Editing a minibinder against a ModE family transcriptional regulator

An arginine near the start of a helix marks this site on a ModE family transcriptional regulator from Alphaproteobacteria. It stands between a tyrosine and a nearby tryptophan, offering a positive charge amid aromatic surface. All structures and outcomes here come from a structural model and remain untested by experiment.

Target sequence: MPDTRLSLRIDLANGSRLGPGKVNLLESVKRCASISAAAREQGMSYRRAWLLIDDMNRAFQVPVVETFPGRSQGKGANVTELGEKLIRLYRDTEARCTAATTEQIVQVEEQTNSEYDAKRVKTDRDPPDAGDA

Starting binder: QDEEIEEIKYKIIEDFDEEFEEAEEEALEIFDEEGNLEKAREFYKKRVKEIIKKAEEKYGFNEELAKFAMEVYEIDLDFMVEKLEEKEKELNQ

Folding the sequences together gives this model.
Amino acid sequence: MPDTRLSLRIDLANGSRLGPGKVNLLESVKRCASISAAAREQGMSYRRAWLLIDDMNRAFQVPVVETFPGRSQGKGANVTELGEKLIRLYRDTEARCTAATTEQIVQVEEQTNSEYDAKRVKTDRDPPDAGDA
Amino acid sequence: QDEEIEEIKYKIIEDFDEEFEEAEEEALEIFDEEGNLEKAREFYKKRVKEIIKKAEEKYGFNEELAKFAMEVYEIDLDFMVEKLEEKEKELNQ
């Protein structure tokens, strides 16, 4: 089981959200230079990755991910200068929040039931962080 | 113009995403119950083609939208085949 940890989601005033699913996907696009390869790396469908990127490109003043004209769907993509800035802002915020709340997270973990059965409640339909997009 | 096409692409994906997810789940169930990769793959392929037809009927495809829908489908078909091949290897271990 993964360690108990803080999961950060920034709910934007325009109605969009910036959470782990979107940022993990952006980091994968940066590594892979390809939306389809990034989706595969994140364990999500291409349709889902497409929706997350489309939402980010509409939610911010300029595109977060750009594609190359004439390329097939999912081939060839860049994270823009704004996209890289959002990754840095998100990860810095995450790190600061984690550092500031270490004691509280430990106390929450101390209250958990070690016999809890997560499989009883959840299906395996979504990638680990996609639901927090 | 370009914004209208992009909005229709969004609607095609969003409106039918649940049906695509159901098709994926059903294909995995077929494989889990019968151990037959080809049957699960053909089921998924047929269901996705039906979903794409529904999308075309609802939104009216031009050449760009038809190309978009087919390319998205081909990528997710490849992903599904990979998942089935991985499950098959695990069963043969």

The 93-residue binder meets the target with helices 1 and 3. Its helix 1 lies across target R47, W50 and L51, while helix 3 covers target Y46 and reaches target R40 and Q73. Each mutant is compared with the parent sequence, the best design so far. Residues belong to the binder unless marked as the target's.

1. What does E14→I do in helix 1? Prediction: computed binding is essentially unchanged. Glutamate only grazes target L51, and isoleucine does the same. A hydrophobic side chain could suit that leucine, but this one seems too peripheral to matter. The parent sequence stays.

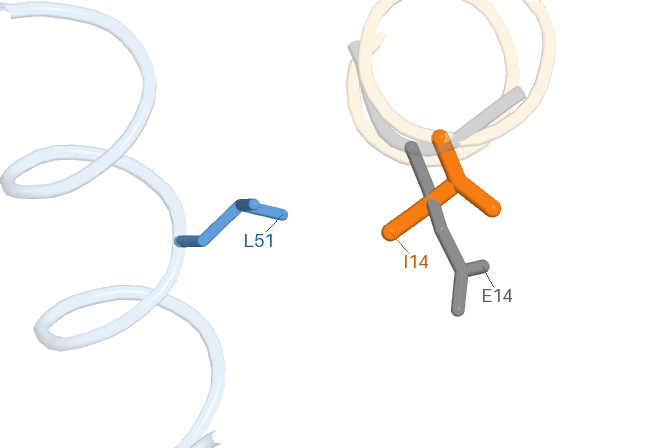
E14→I beside target L51, with the old side chain gray, the new one orange and target residues blue. Here and below, any dashes link polar atoms that lie close in one sampled model; a bond that most other predictions lack is treated as absent in the text.

2. How does E71→L fare in helix 3? Prediction: computed binding drops sharply, and the edit is discarded. E71 rests against target S72 and Q73 and hydrogen-bonds to the latter's backbone. The mutant has no reliable placement on the target. A leucine side chain cannot hydrogen-bond, which may make it a poor partner for this polar loop.

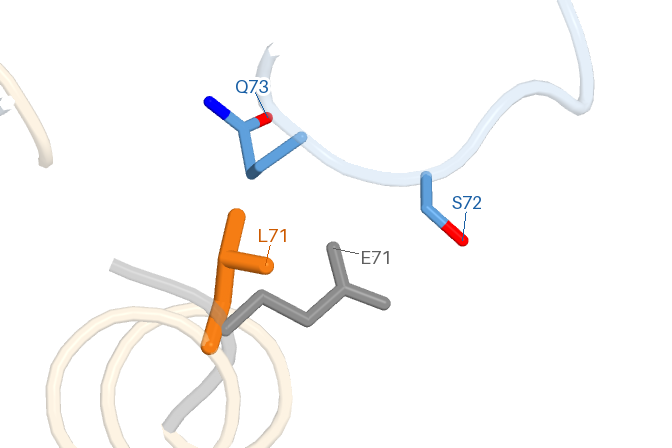
E71→L overlaid on the parent's pose, with target S72 and Q73.

3. What follows from E14→V + E71→H + F79→S + E82→W? Prediction: the mutant is predicted to bind far more weakly and is set aside. V14 now lies against target L51, and H71 hydrogen-bonds to the backbone of target Q73 and G74. However, S79 gives up phenylalanine's broad contact, and W82 loses the salt bridge to target R40. I75 and D76 also shed contacts. Helix 3 appears to loosen, though no single edit can be blamed.

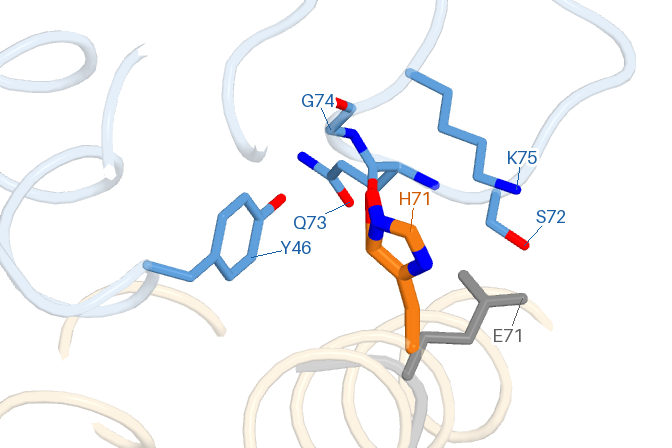
E71→H with target Y46, S72, Q73 and G74.

4. What is the effect of F79→I? Prediction: the predicted effect is neutral, so F79 stays. In helix 3, its ring covers target S36, A39, R40, S45 and Y46, whereas isoleucine leans only on target R40. The ring's wide reach apparently adds little over a smaller hydrophobic side chain.

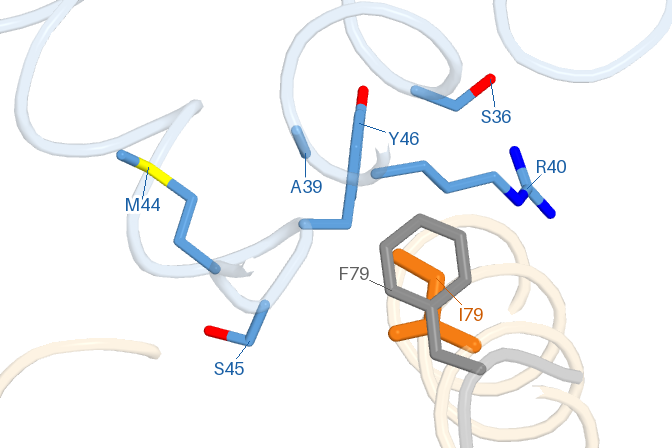
F79→I with target S36, A39, R40, S45 and Y46.

5. What happens with D76→I in helix 3? Prediction: the predicted effect is strongly negative, and the edit is rejected. D76 sits against target S45, Y46 and R47, hydrogen-bonds to the backbone of the last two, and forms a salt bridge with that arginine. The start of a helix exposes backbone NH groups that suit a carboxylate. Isoleucine offers neither acceptors nor charge, which probably explains why the model finds no dependable pose.

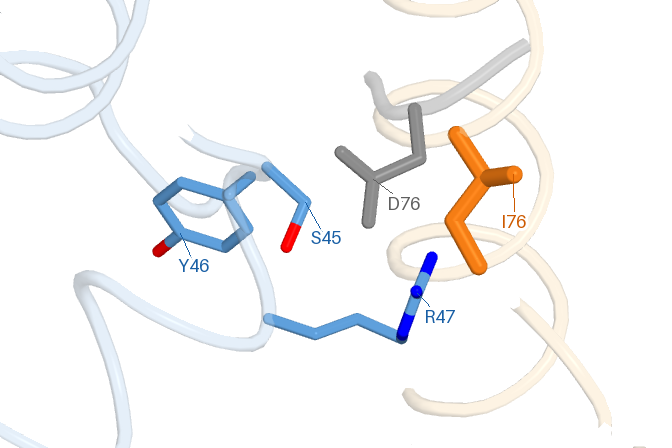
D76→I overlaid on the parent's pose, with target S45, Y46 and R47.

6. How does F20→M fare in helix 1? Prediction: the mutant is predicted to bind more tightly and becomes the parent sequence. Both side chains lie against target R47, and V72 gains contact with target Q73. Flexible methionine may fit along the arginine more easily than a rigid ring, although the contacts alone do little to explain the gain.

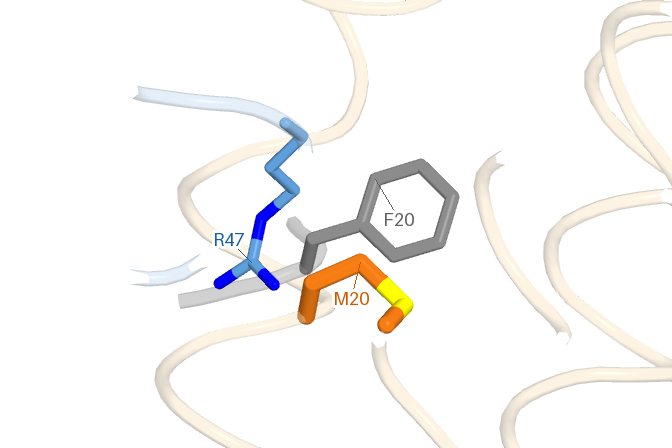
F20→M beside target R47.

7. What comes of I13→G + E21→D + E71→Q + I75→A? Prediction: computed binding goes down steeply, and none of the edits is kept. In the parent sequence, I13 covers target R47, W50 and L51, and I75 covers target S36, Y46 and Q73. Glycine and alanine remove that hydrophobic bulk, while Q71 removes a charge beside the target's loop. E21 only brushes target R47. With no trustworthy pose for the mutant, the causes cannot be separated.

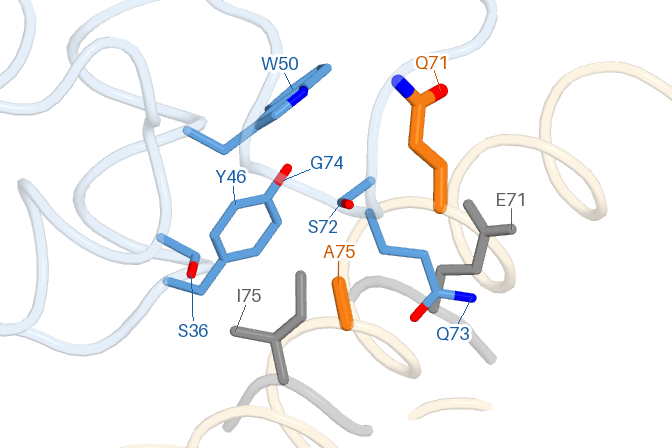
I75→A + E71→Q with target S36, Y46, S72 and Q73.

8. What about E7→D + F68→Q + F79→E + E82→P? Prediction: the predicted effect is large and negative, so the parent sequence stands. E7 has only marginal contact with target R58, but F68 rests on target W50 and Q73, F79 spans the patch around target R40, and E82 pairs with that arginine. Two rings give way to polar groups, and proline may distort helix 3. Any of these could explain why the mutant cannot be placed reliably.

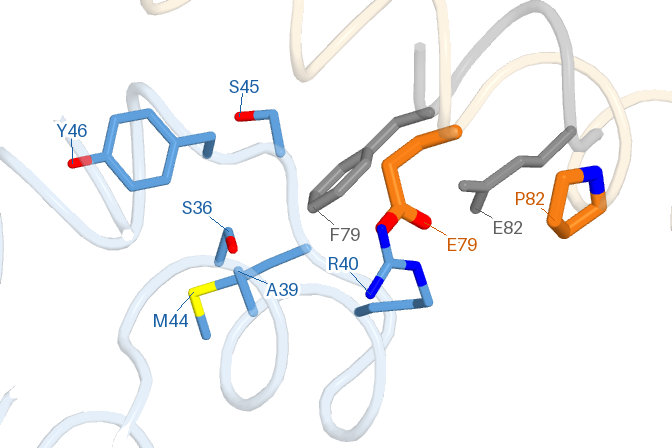
F79→E + E82→P overlaid on the parent's pose, with target A39, R40, S45 and Y46.

9. How does I13→V + V72→M + F79→M + E86→A compare? Prediction: computed binding holds about level, and the edits are not adopted. V13 keeps target W50 and L51 but no longer reaches target R47. M72 trades target Q73 for target W50, and M79 retains most of the ring's contacts. Position 86 makes no lasting contact either way. The interface edits all preserve hydrophobic character, so small gains and losses may cancel.

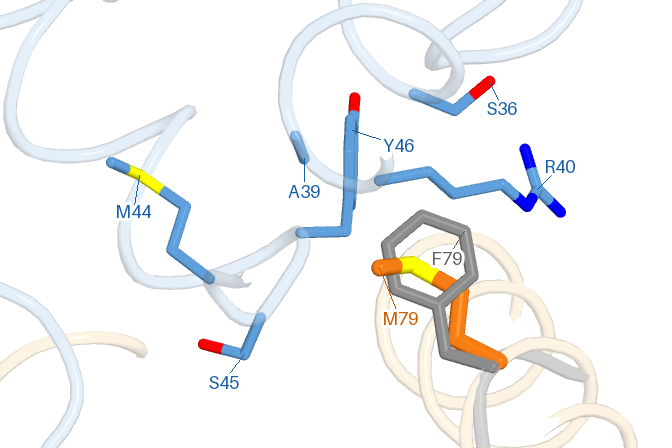
F79→M with target A39, R40, S45 and Y46.

10. What does E24→Q do in helix 1? Prediction: the mutant is predicted to bind more weakly, and E24 is retained. Glutamate forms a salt bridge with target R47, while the similarly sized but neutral glutamine only skims it. This points to the negative charge as the useful feature.

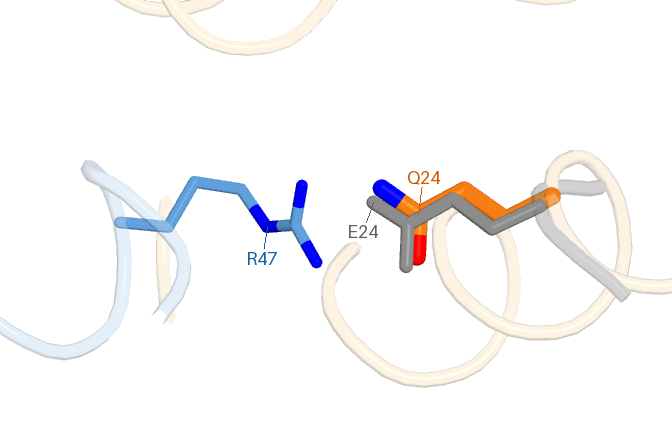
E24→Q beside target R47.

11. What results from E6→K + I13→V + F79→M + L91→A? Prediction: computed binding goes down, and the set is dropped. K6 removes a like-charge pairing with target D54 but makes no stable contact of its own. V13 keeps isoleucine's partners, M79 holds only target A39 and R40, and position 91 stays clear of the target. Unedited E71 loses its hold on target S72 and Q73. That may contribute, but the responsible edit is unclear.

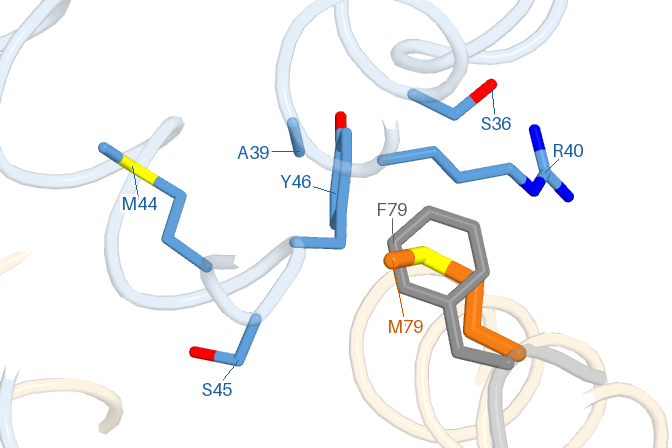
F79→M with target A39, R40, S45 and Y46.

12. How does E6→R + Y10→R + E24→D + F79→L fare? Prediction: computed binding goes up, and all four edits enter the parent sequence. In helix 1, R6 turns a like-charge pairing with target D54 into a salt bridge. R10 also pairs with that aspartate and keeps contact with target L51, though it leaves target W50 and approaches the positive charge of target R58. D24 preserves the bridge to target R47, and L79 rests on target R40 and Y46. Better charge matching is a plausible cause, but no edit earns the credit alone.

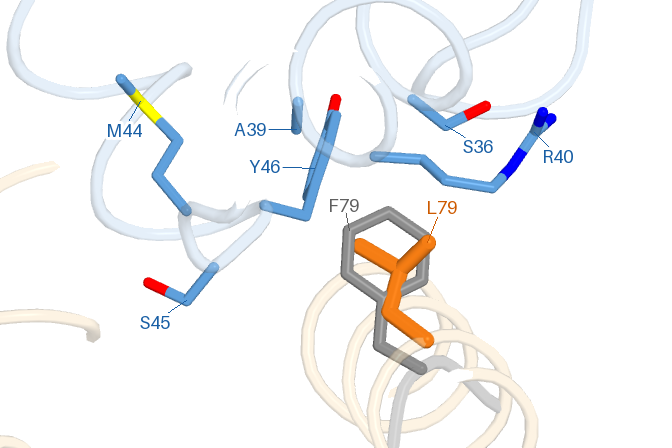
F79→L with target R40, Y46 and neighboring residues.

13. What happens with V72→M in helix 3? Prediction: the predicted effect is negative, so valine stays. Both side chains contact target Y46 and R47. Elsewhere, R6 loses its salt bridge, I75 exchanges target Q73 for target S36, and L79 gains target S45. The longer side chain may nudge the interface. This edit was also part of the neutral mutant 9, so its cost may depend on the surrounding sequence.

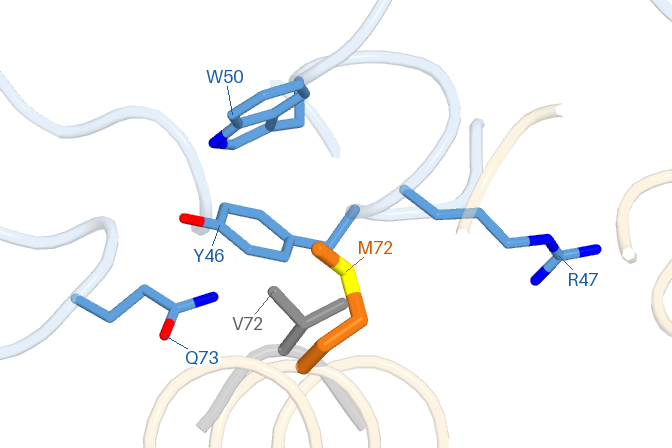
V72→M with target Y46, R47, W50 and Q73.

14. What is the effect of E42→D? Prediction: computed binding hardly moves, and the parent sequence is unchanged. The position is in helix 2, where neither acid makes lasting contact with the target. Shortening it while keeping its charge leaves the interface little to respond to.

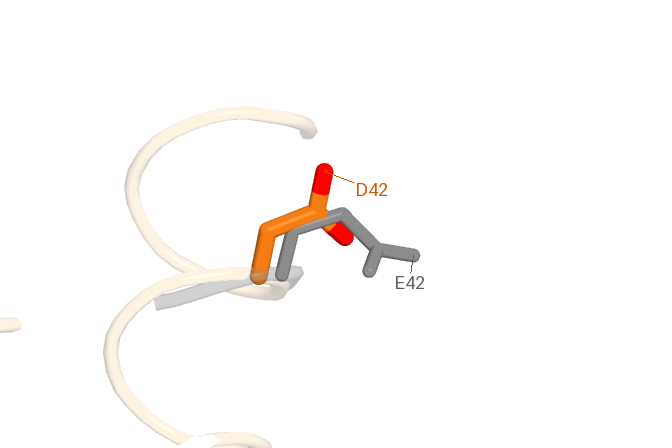
E42→D, with no target residue close enough to be drawn.

15. What follows from D76→S + L79→A + E82→L + K83→Q? Prediction: the mutant is predicted to bind much more weakly and is discarded. S76 loses aspartate's hydrogen bonds and salt bridge, and A79 only grazes target Y46. L82 gives up the bridge to target R40 and meets target Q73 as the binder shifts. Q83 loses a faint contact with target G43. The loss at position 76 echoes mutant 5, though the other edits may add to it.

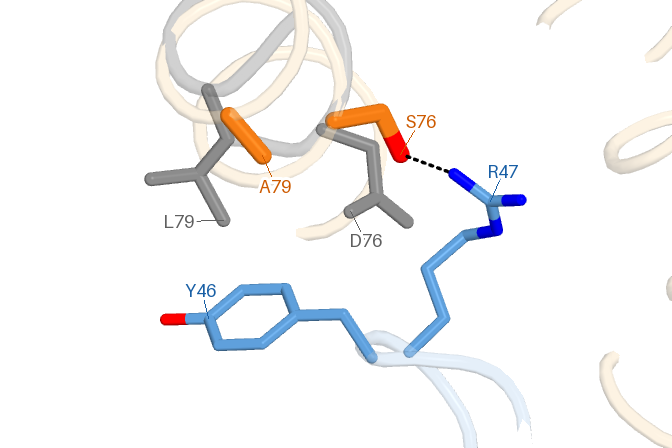
D76→S + L79→A with target Y46 and R47, the old binder overlaid on the new pose.

16. How does E7→Q + F68→M + E71→N + D76→Y compare? Prediction: computed binding falls a long way, and the parent sequence is kept. The edits alter a marginal contact with target R58, the ring against target W50, and both acids that hydrogen-bond to the target's backbone. No credible pose emerges. Mutants 2 and 5 make positions 71 and 76 the likeliest causes, since bulky tyrosine and shorter, neutral asparagine are poor substitutes for those carboxylates.

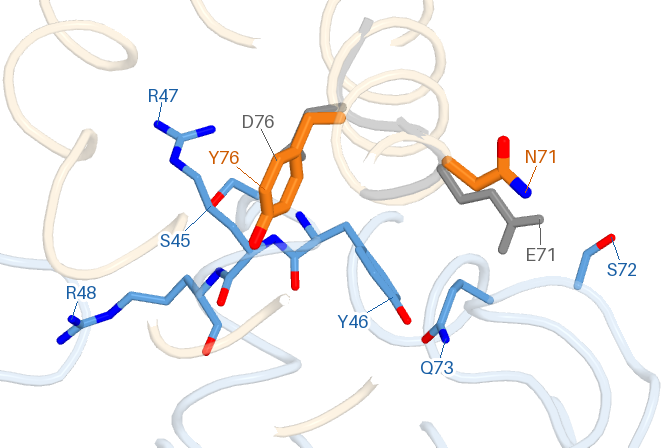
D76→Y + E71→N overlaid on the parent's pose, with target S45, Y46, R47, S72 and Q73.

The best design overall is mutant 12, which carries E6→R + Y10→R + F20→M + E24→D + F79→L. It is predicted to bind more tightly than the starting binder, with a confidently modelled interface.

Final binder: QDEEIREIKRKIIEDFDEEMEEADEEALEIFDEEGNLEKAREFYKKRVKEIIKKAEEKYGFNEELAKFAMEVYEIDLDLMVEKLEEKEKELNQ

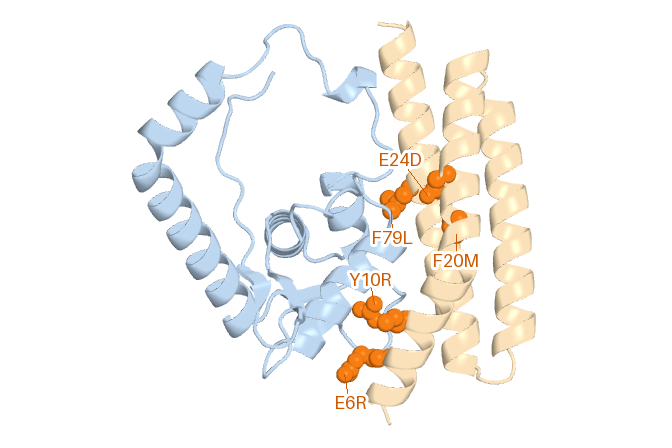
The final complex, with the target pale blue, the binder pale orange and side chains that differ from the start as orange spheres.

What does this target want from a binder? The predictions favor acids around target R47. D76 also engages the backbone at the start of the target's helix, and position 24 appears to accept either glutamate or aspartate. D17 and E21 complete that cluster in the final model. E71 is favored against the backbone of target Q73, and E82 pairs with target R40, though it is never edited alone. Near target D54, the favored combination includes arginines at positions 6 and 10.

Between these charges, the predictions favor hydrophobic cover for target Y46, R47, W50 and L51, supplied by I13, M20, F68, V72 and I75. Position 79 appears to accept several medium or large hydrophobic side chains. The changes to avoid are replacing D76 or E71, neutralizing position 24, and lengthening V72 to methionine in the final sequence. Stripping hydrophobic bulk from positions 13, 68, 75 or 79 also looks risky, although that evidence comes only from combined edits.